# Mutational analysis of a minibinder against an Rrf2 family protein

The target was an Rrf2 family protein from Micromonosporaceae, possibly a single domain of it.

Target sequence: MIRQVGPIPVRTDYAVRALATLAAHAPASVKAQLLAETHHIPLSYLYDVLSDLRRSELVHSQRGTDGGFTLTRAPSEITLGDVVRALDGAPGSGPPLRQRNESPDGLALRLQELWTAADTATMRVWDGVTLADLTGDRG

Starting minibinder sequence: HDEDEDDRELRRFLKYLLKRFDQIFGDAAKAAFKILKDLGDVSEEEIKEILREFWENFANHMAFLRRLIEFIRRRRRRRRRG

In silico complex, binder last:
Amino acid sequence: MIRQVGPIPVRTDYAVRALATLAAHAPASVKAQLLAETHHIPLSYLYDVLSDLRRSELVHSQRGTDGGFTLTRAPSEITLGDVVRALDGAPGSGPPLRQRNESPDGLALRLQELWTAADTATMRVWDGVTLADLTGDRG
Amino acid sequence: HDEDEDDRELRRFLKYLLKRFDQIFGDAAKAAFKILKDLGDVSEEEIKEILREFWENFANHMAFLRRLIEFIRRRRRRRRRG
């Protein structure tokens, strides 16, 4: 199964919106409540998104009641590929979904290699777009 | 004048992204068809299921790209006002 190769569009969109707001406020932290209100995202859903981004080391969270979120690095060092990988669970997300000997012709393996190549090319396109490019601060 | 150059750059950027994704998934679909045809009697049902997974993955990326385009356009309009 190759379904985990592509992004969940709504979840990834919300992540990009949150990250863009963090970039605009850097180095100041932004509370999840403000991000949720600004982008009209249910707060519990946003926390799930931020949890994924934190696990992938794209954001820091500050502890305490006045805590918030900040980027771990400059917006020019964060790619859309980083965001997609953080949310869709690709590499290391689980055991392989296929094996070479599942088909006498090797059909499943040949198709998986083809899909993997397409995904690699897709991620290279996303890796060419930084958060700074989206905010207009690249120049 | 900066506004005109920004709009042209944005359109060029978006056309590039759309072209790249169309080429990637189009080429992958064509290669998959060739593999399935060369291997002989693959049922139409099997072909449909395999292509459905391709197109779901492609559709997910295109849906994200569409949302990204809307985000960029809204952000640029705000900068022009402010």
């Amino acid at each position: 199964m190759i379904r985990q190769v592509g992004p969940i569009p709504v979840r990834t969109d919300y992540a990009v919106r949150a990250l863009a707001t963090l970039a605009a406020h850097a180095p100041a932290s932004v509370k999840a409540q403000l991000l949720a209100e600004t982008h009209h995202i249910p707060l519990s859903y946003l926390y799930d998104v931020l949890s994924d981004l934190r696990r992938s080391e794209l954001v820091h969270s500050q502890r305490g009641t006045d805590g918030g979120f900040t980027l771990t690095r400059a917006p020019s060092e964060i790619t859309l590929g980083d965001v997609v990988r953080a949310l869709d669970g690709a590499p290391g997300s689980g055991p392989p979904l296929r094996q070479r000997n599942e088909s006498p012709d090797g059909l499943a393996l040949r198709l998986q290699e083809l899909w993997t190549a397409a995904d690699t090319a897709t991620m290279r396109v996303w890796d060419g777009v930084t958060l700074a490019d989206l905010t207009g601060d690249r120049g | 004048h900066d506004e005109d150059e920004d709009d042209r750059e944005l359109r060029r950027f978006l056309k590039y992204l759309l072209k790249r994704f169309d080429q990637i998934f189009g080429d992958a679909a064509k290669a998959a068809f060739k593999i399935l045809k060369d291997l002989g009697d693959v049922s139409e049902e099997e072909i449909k299921e395999i292509l459905r997974e391709f197109w779901e993955n492609f559709a997910n990326h295109m849906a994200f790209l569409r949302r990204l385009i809307e985000f960029i356009r809204r952000r640029r309009r705000r900068r022009r006002r402010g």

All structures and effects described here came from comparing predicted complexes, and none was measured.

## The first helix and the middle of the second

The first step combined A28G, A31S and N60T, and predicted affinity declined steeply from the starting design. Binder A28 had grazed target L114 and A118, A31 had rested on L114, and N60 on P7 and P9. The variant could not be placed confidently. Glycine and serine may have weakened the helix and its nonpolar face, but the three mutations were not separated.

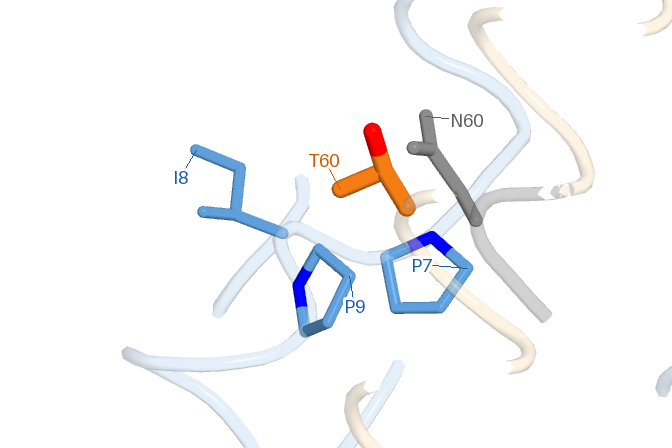
N60T near target P7, I8 and P9, with the variant overlaid on the earlier pose (old side chain gray, new orange, target residues blue). Only one of the repeated predictions is pictured each time, with dashes for its possible hydrogen bonds; only those that persist from model to model count as bonds in the text.

E53Q with N57Y, computed against the same parent, was positive for binding. Binder N57 had donated a hydrogen bond to the backbone of target G6. The tyrosine instead lay against target V5, W115, D119 and T122 and hydrogen-bonded to D119 and T122, suggesting that a ring with a polar tip suited this mixed surface. Position 53 exchanged a marginal contact with target I2 for packing on L97 and W115. Both mutations were carried forward.

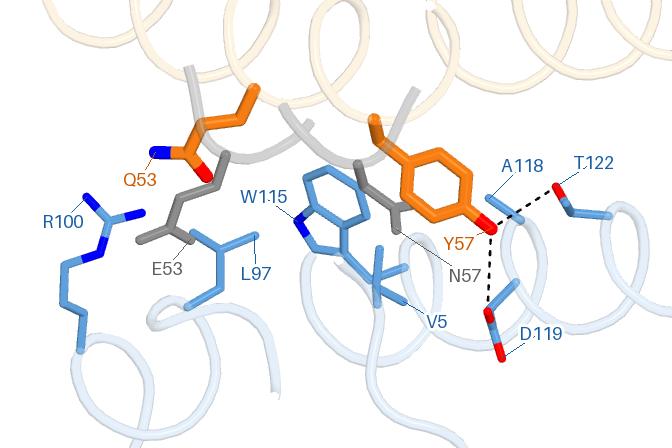
N57Y and E53Q among target V5, L97, W115, D119 and T122.

In comparison to the new parent, the binder carrying A28W and F58T showed a large loss of predicted affinity. The tryptophan reached target L114, W115 and A118, while the threonine lost the phenylalanine's faint contact with A118 and T122. The added contacts did not explain the result; crowding, or loss of support between the binder's helices, may have outweighed them.

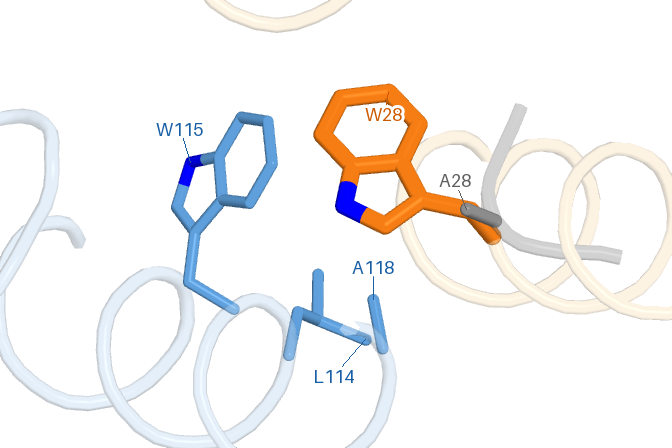
A28W beside target L114, W115 and A118.

For L17M, L39N and R67I, binding was predicted to weaken relative to the parent. The methionine extended a contact with target V129 to V125 and W126. However, the asparagine only brushed target L107, where leucine had packed, and the isoleucine could not maintain the salt bridge to target D13. The pose shifted, and either loss could have contributed.

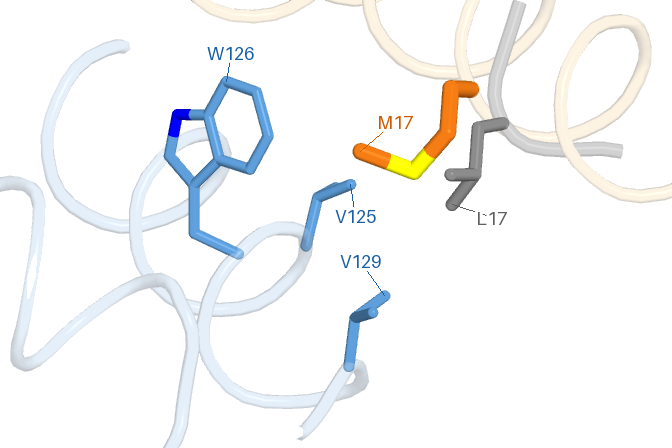
L17M next to target V125, W126 and V129.

The next step, A32L with N60M, lowered modelled affinity. The leucine packed on target L114, which alanine had scarcely reached, and position 60 moved from target P7 to I8 and P9. Meanwhile binder Y57 lost target V5, and binder H61 and F64 lost I8, so the methionine may have disturbed its neighbours' fit against this loop.

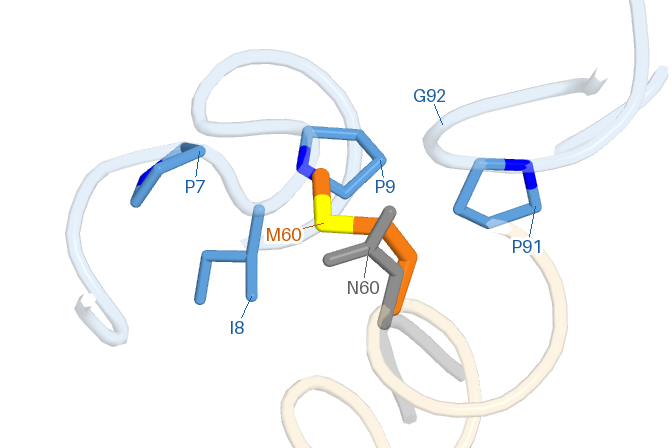
N60M at target P7, I8 and P9.

With A32R and F71D, predicted affinity fell far below the parent's, and no reliable pose emerged. Binder F71 had covered target R17, A20 and H39, a surface that a short carboxylate would probably cover poorly despite the nearby arginine. A32R also introduced a charge beside the nonpolar target L114.

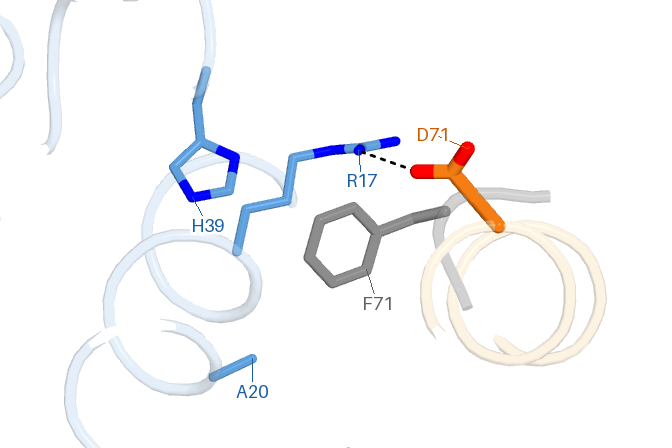
F71D with target R17, A20 and H39.

The computed outcome of A32I, Q53N and R75E was favorable for binding. The isoleucine packed on target L114, the asparagine moved from target L97 and W115 to P95, and the glutamate traded slight contacts with target A20, A24 and T135 for an equally slight one with H39. Leucine at 32 had also reached L114 without an overall benefit, so that contact could not simply be credited. This variant became the parent.

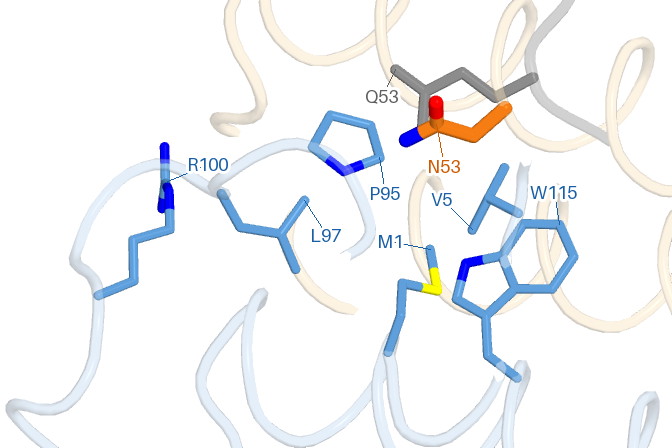
Q53N near target P95, L97 and W115.

## The central aromatic patch and its margins

Compared with that parent, the binder bearing V42N, F64W and R79K lost much of its predicted affinity. Binder F64 had nestled among target I8, T12, V16 and W126. The tryptophan kept I8 and V16 and hydrogen-bonded to D13, but left T12 and W126 as the pose shifted, perhaps because it was too large. N42 largely withdrew from target L107, and position 79 exchanged a hydrogen bond to the target T135 backbone for contact with H25.

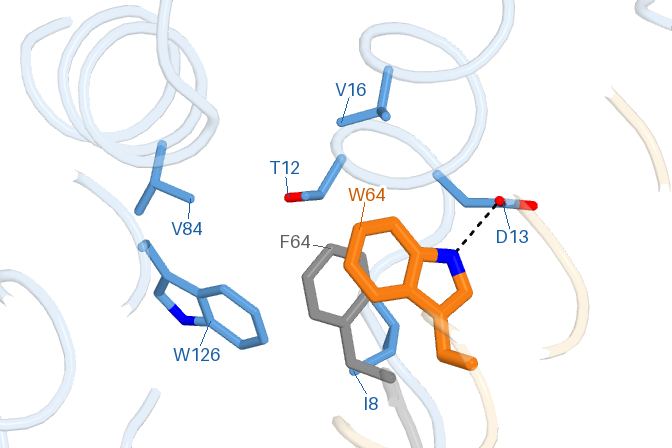
F64W among target I8, T12, D13, V16 and W126.

I24P and R67S were together predicted to weaken binding severely. Proline still touched target A121, but it lacks the backbone hydrogen that a helix needs and may have distorted the first helix. Serine gave up both the arginine's salt bridge to target D13 and its hydrogen bond to the I8 backbone.

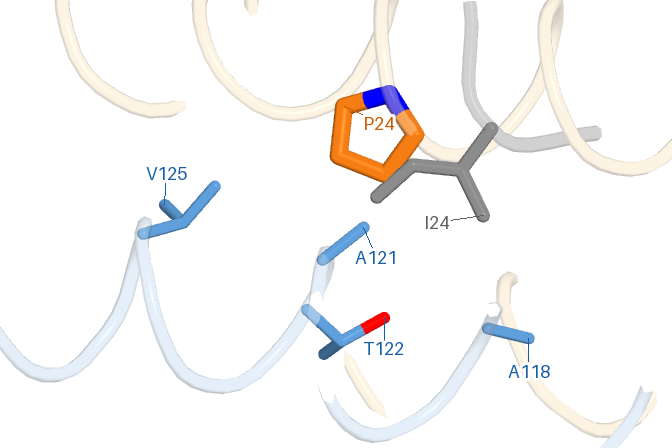
I24P facing target A118, A121, T122 and V125.

D38E with E46R left modelled affinity essentially as it was, and the parent was retained. The longer acid at 38 preserved the salt bridge to target R110. Charge reversal at 46 removed the bridge to target R98 while keeping contact with L107, which suggested that this ion pair was dispensable.

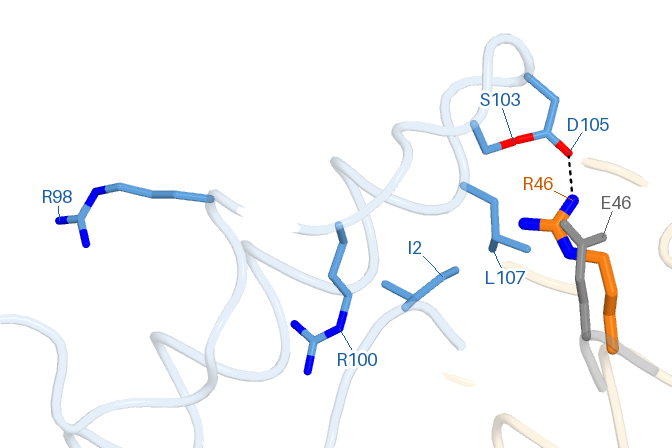
E46R near target R98, D105 and L107.

Predicted affinity for L65R with R67K showed a sharp decline, and the binder's placement became uncertain. Binder L65 had lain against target W126, where a charged group would probably be costly to bury. Lysine kept the charge at 67, though it might not reproduce arginine's simultaneous bonding to target D13 and the I8 backbone.

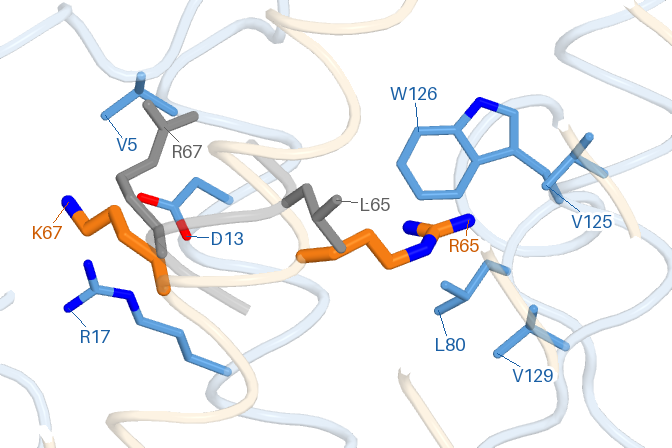
R67K and L65R with target D13, R17, L80 and W126.

Computed against the parent, K34Y, R52Y and N60D were roughly neutral for binding and were not kept. Position 34 still only skimmed target R110, and 52 remained clear of the target. The aspartate lost the asparagine's hydrogen bonds to the target G6 and I8 backbone and its packing on P7 and I8. Those contacts therefore seemed less important than they looked.

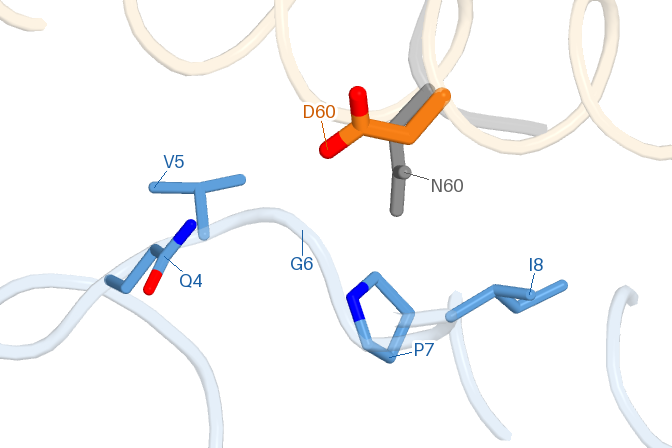
N60D beside target G6, P7 and I8.

Relative to the parent, the binder with N53L and F64H showed a major drop in predicted affinity and had no dependable pose. Binder N53 had touched target P95. Histidine at 64 offered a smaller, more polar ring to the largely nonpolar pocket of target I8, T12, V16 and W126. Together with the tryptophan variant, this hinted at a specific fit for phenylalanine, although neither mutation was tested alone.

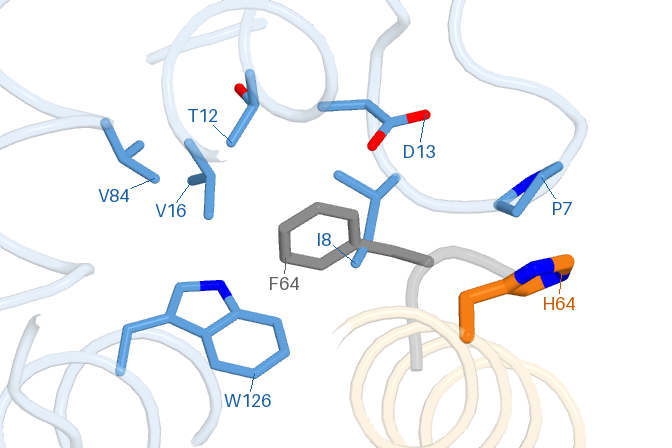
F64H with target I8, T12, V16 and W126.

## The second helix's distal face and neighbouring contacts

For I24L with E75F, the prediction was improved binding, and both mutations entered the parent. Leucine kept the contact with target A121 and is generally better suited to a helix than isoleucine. Where the glutamate had hardly met target H39, the phenylalanine packed on A20, T21 and T135, plausibly extending the buried surface. Binder F54 also gained target L114, and binder H61 packed on W126.

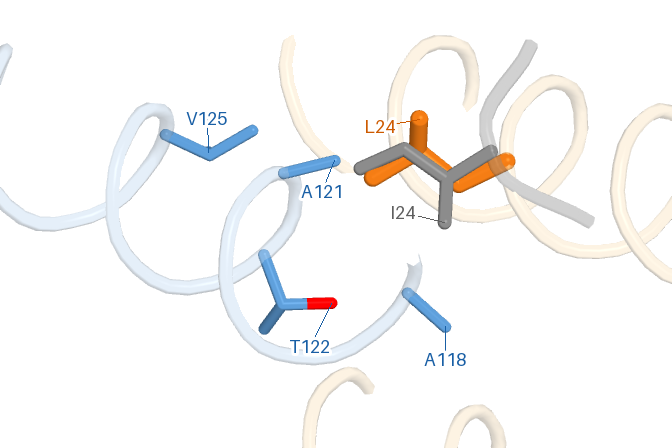
I24L facing target A118, A121, T122 and V125.

L14M with L68M made no appreciable difference to expected affinity, so the parent stood. Position 14 had no stable target contact in either form. Methionine at 68 met the same target residues as leucine, V16, L80 and L134, indicating that this pocket accepted another nonpolar side chain of similar size.

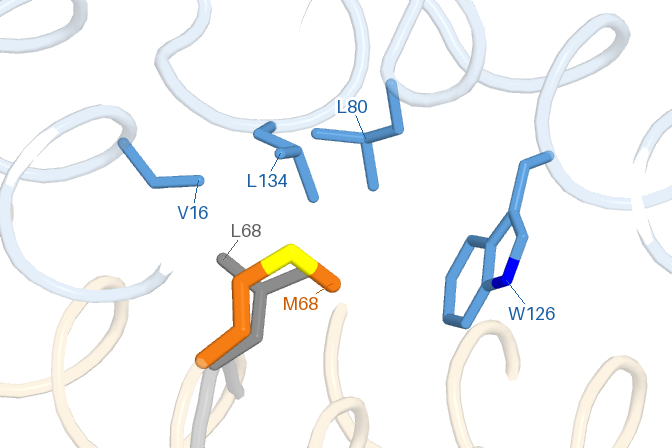
L68M among target V16, L80, W126 and L134.

Modelled affinity with L68N and F71L fell far short of the parent's. The asparagine lost target L80 and L134 and only grazed D13 and V16. The leucine at 71 retained target R17 and gained V16, but no longer covered A20 or H39. Both mutations plausibly stripped nonpolar cover from the same patch.

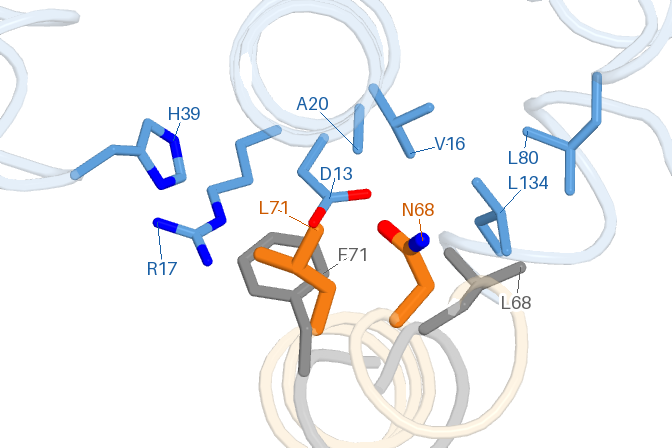
F71L and L68N with target V16, R17, A20, H39, L80 and L134.

The computed effect of H61A with R76I was strongly negative for binding. Binder H61 had packed on target I8, T122 and W126 and hydrogen-bonded to W126, whereas alanine kept only a trace of the W126 contact. Isoleucine could not replace the arginine's hydrogen bonds to the backbone of target D133 and L134. The pose shifted and binder Y57 lost its bond to target D119, suggesting that the removed side chains had helped hold the helix in register.

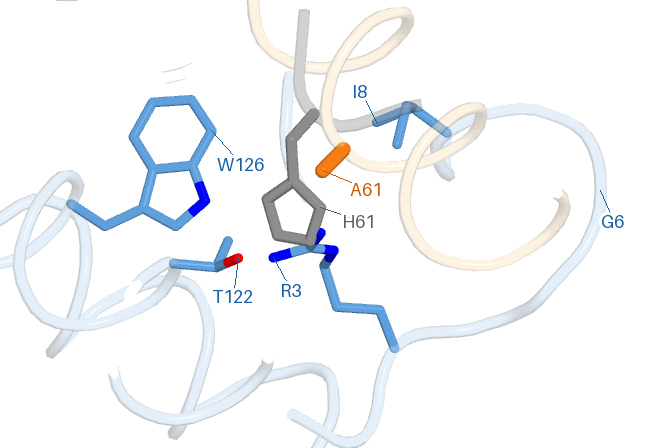
H61A near target I8, T122 and W126.

In comparison to the parent, the binder carrying L24P and R67Y showed a large loss of predicted affinity. Proline barely reached target A121 and again threatened the helix. Tyrosine packed on target I8, D13 and V16, but replaced the salt bridge to D13 with a neutral hydrogen bond. Binder Y57 also lost its packing on target V5, G6 and T122.

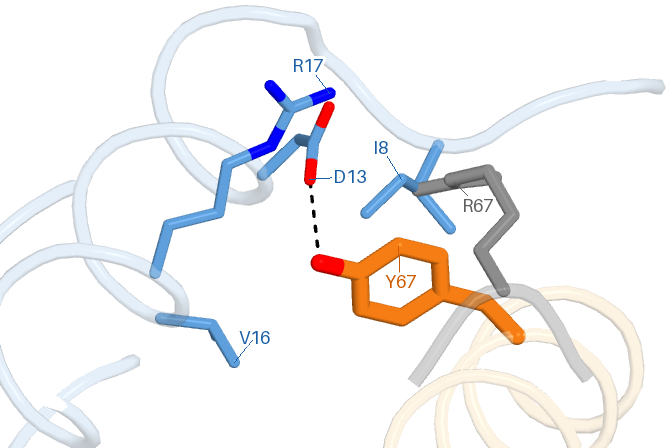
R67Y among target I8, D13, V16 and R17.

## The resulting interface

The best design carried I24L, A32I, E53N, N57Y and R75F. Its predicted binding was far better than that of the starting design, and its interface was modelled with confidence.

Final sequence: HDEDEDDRELRRFLKYLLKRFDQLFGDAAKAIFKILKDLGDVSEEEIKEILRNFWEYFANHMAFLRRLIEFIRRFRRRRRRG

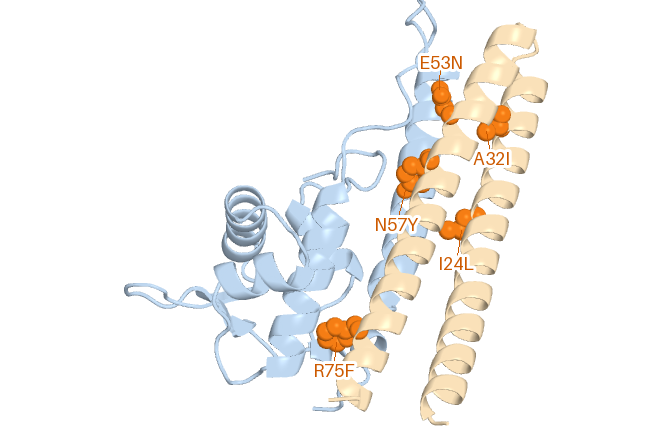
The final complex, with the target in pale blue, the binder in pale orange and the side chains that differ from the start as orange spheres.

The predictions favored a continuous nonpolar face with polar anchors, although grouped mutations leave individual contributions inferred. At the centre, binder F21, H61, F64 and L65 surrounded target W126, with the histidine supplying a hydrogen bond, and Y57 combined ring packing with bonds to target D119 and T122. On one side, binder A31, I32, L39, V42, I50 and F54 covered target L107, L111 and L114, while L24 met A121. On the other, the models favored leucine or methionine at 68 for target V16, L80 and L134, and phenylalanines at 71 and 75 around target A20.

Among charged positions, they favored keeping binder R67 opposite target D13, since every variant replacing it fared worse, and R76 and R79 near target residues 133 to 137. Either acid at 38 paired with target R110. Binder positions 14, 34, 46 and 52 appeared permissive, and 60 accepted aspartate.

The predictions argued against proline at 24, glycine or tryptophan at 28, other rings at 64, a truncated side chain at 61, and polar or charged replacements within the nonpolar face. They favored additional contacts only where the existing fit was largely preserved.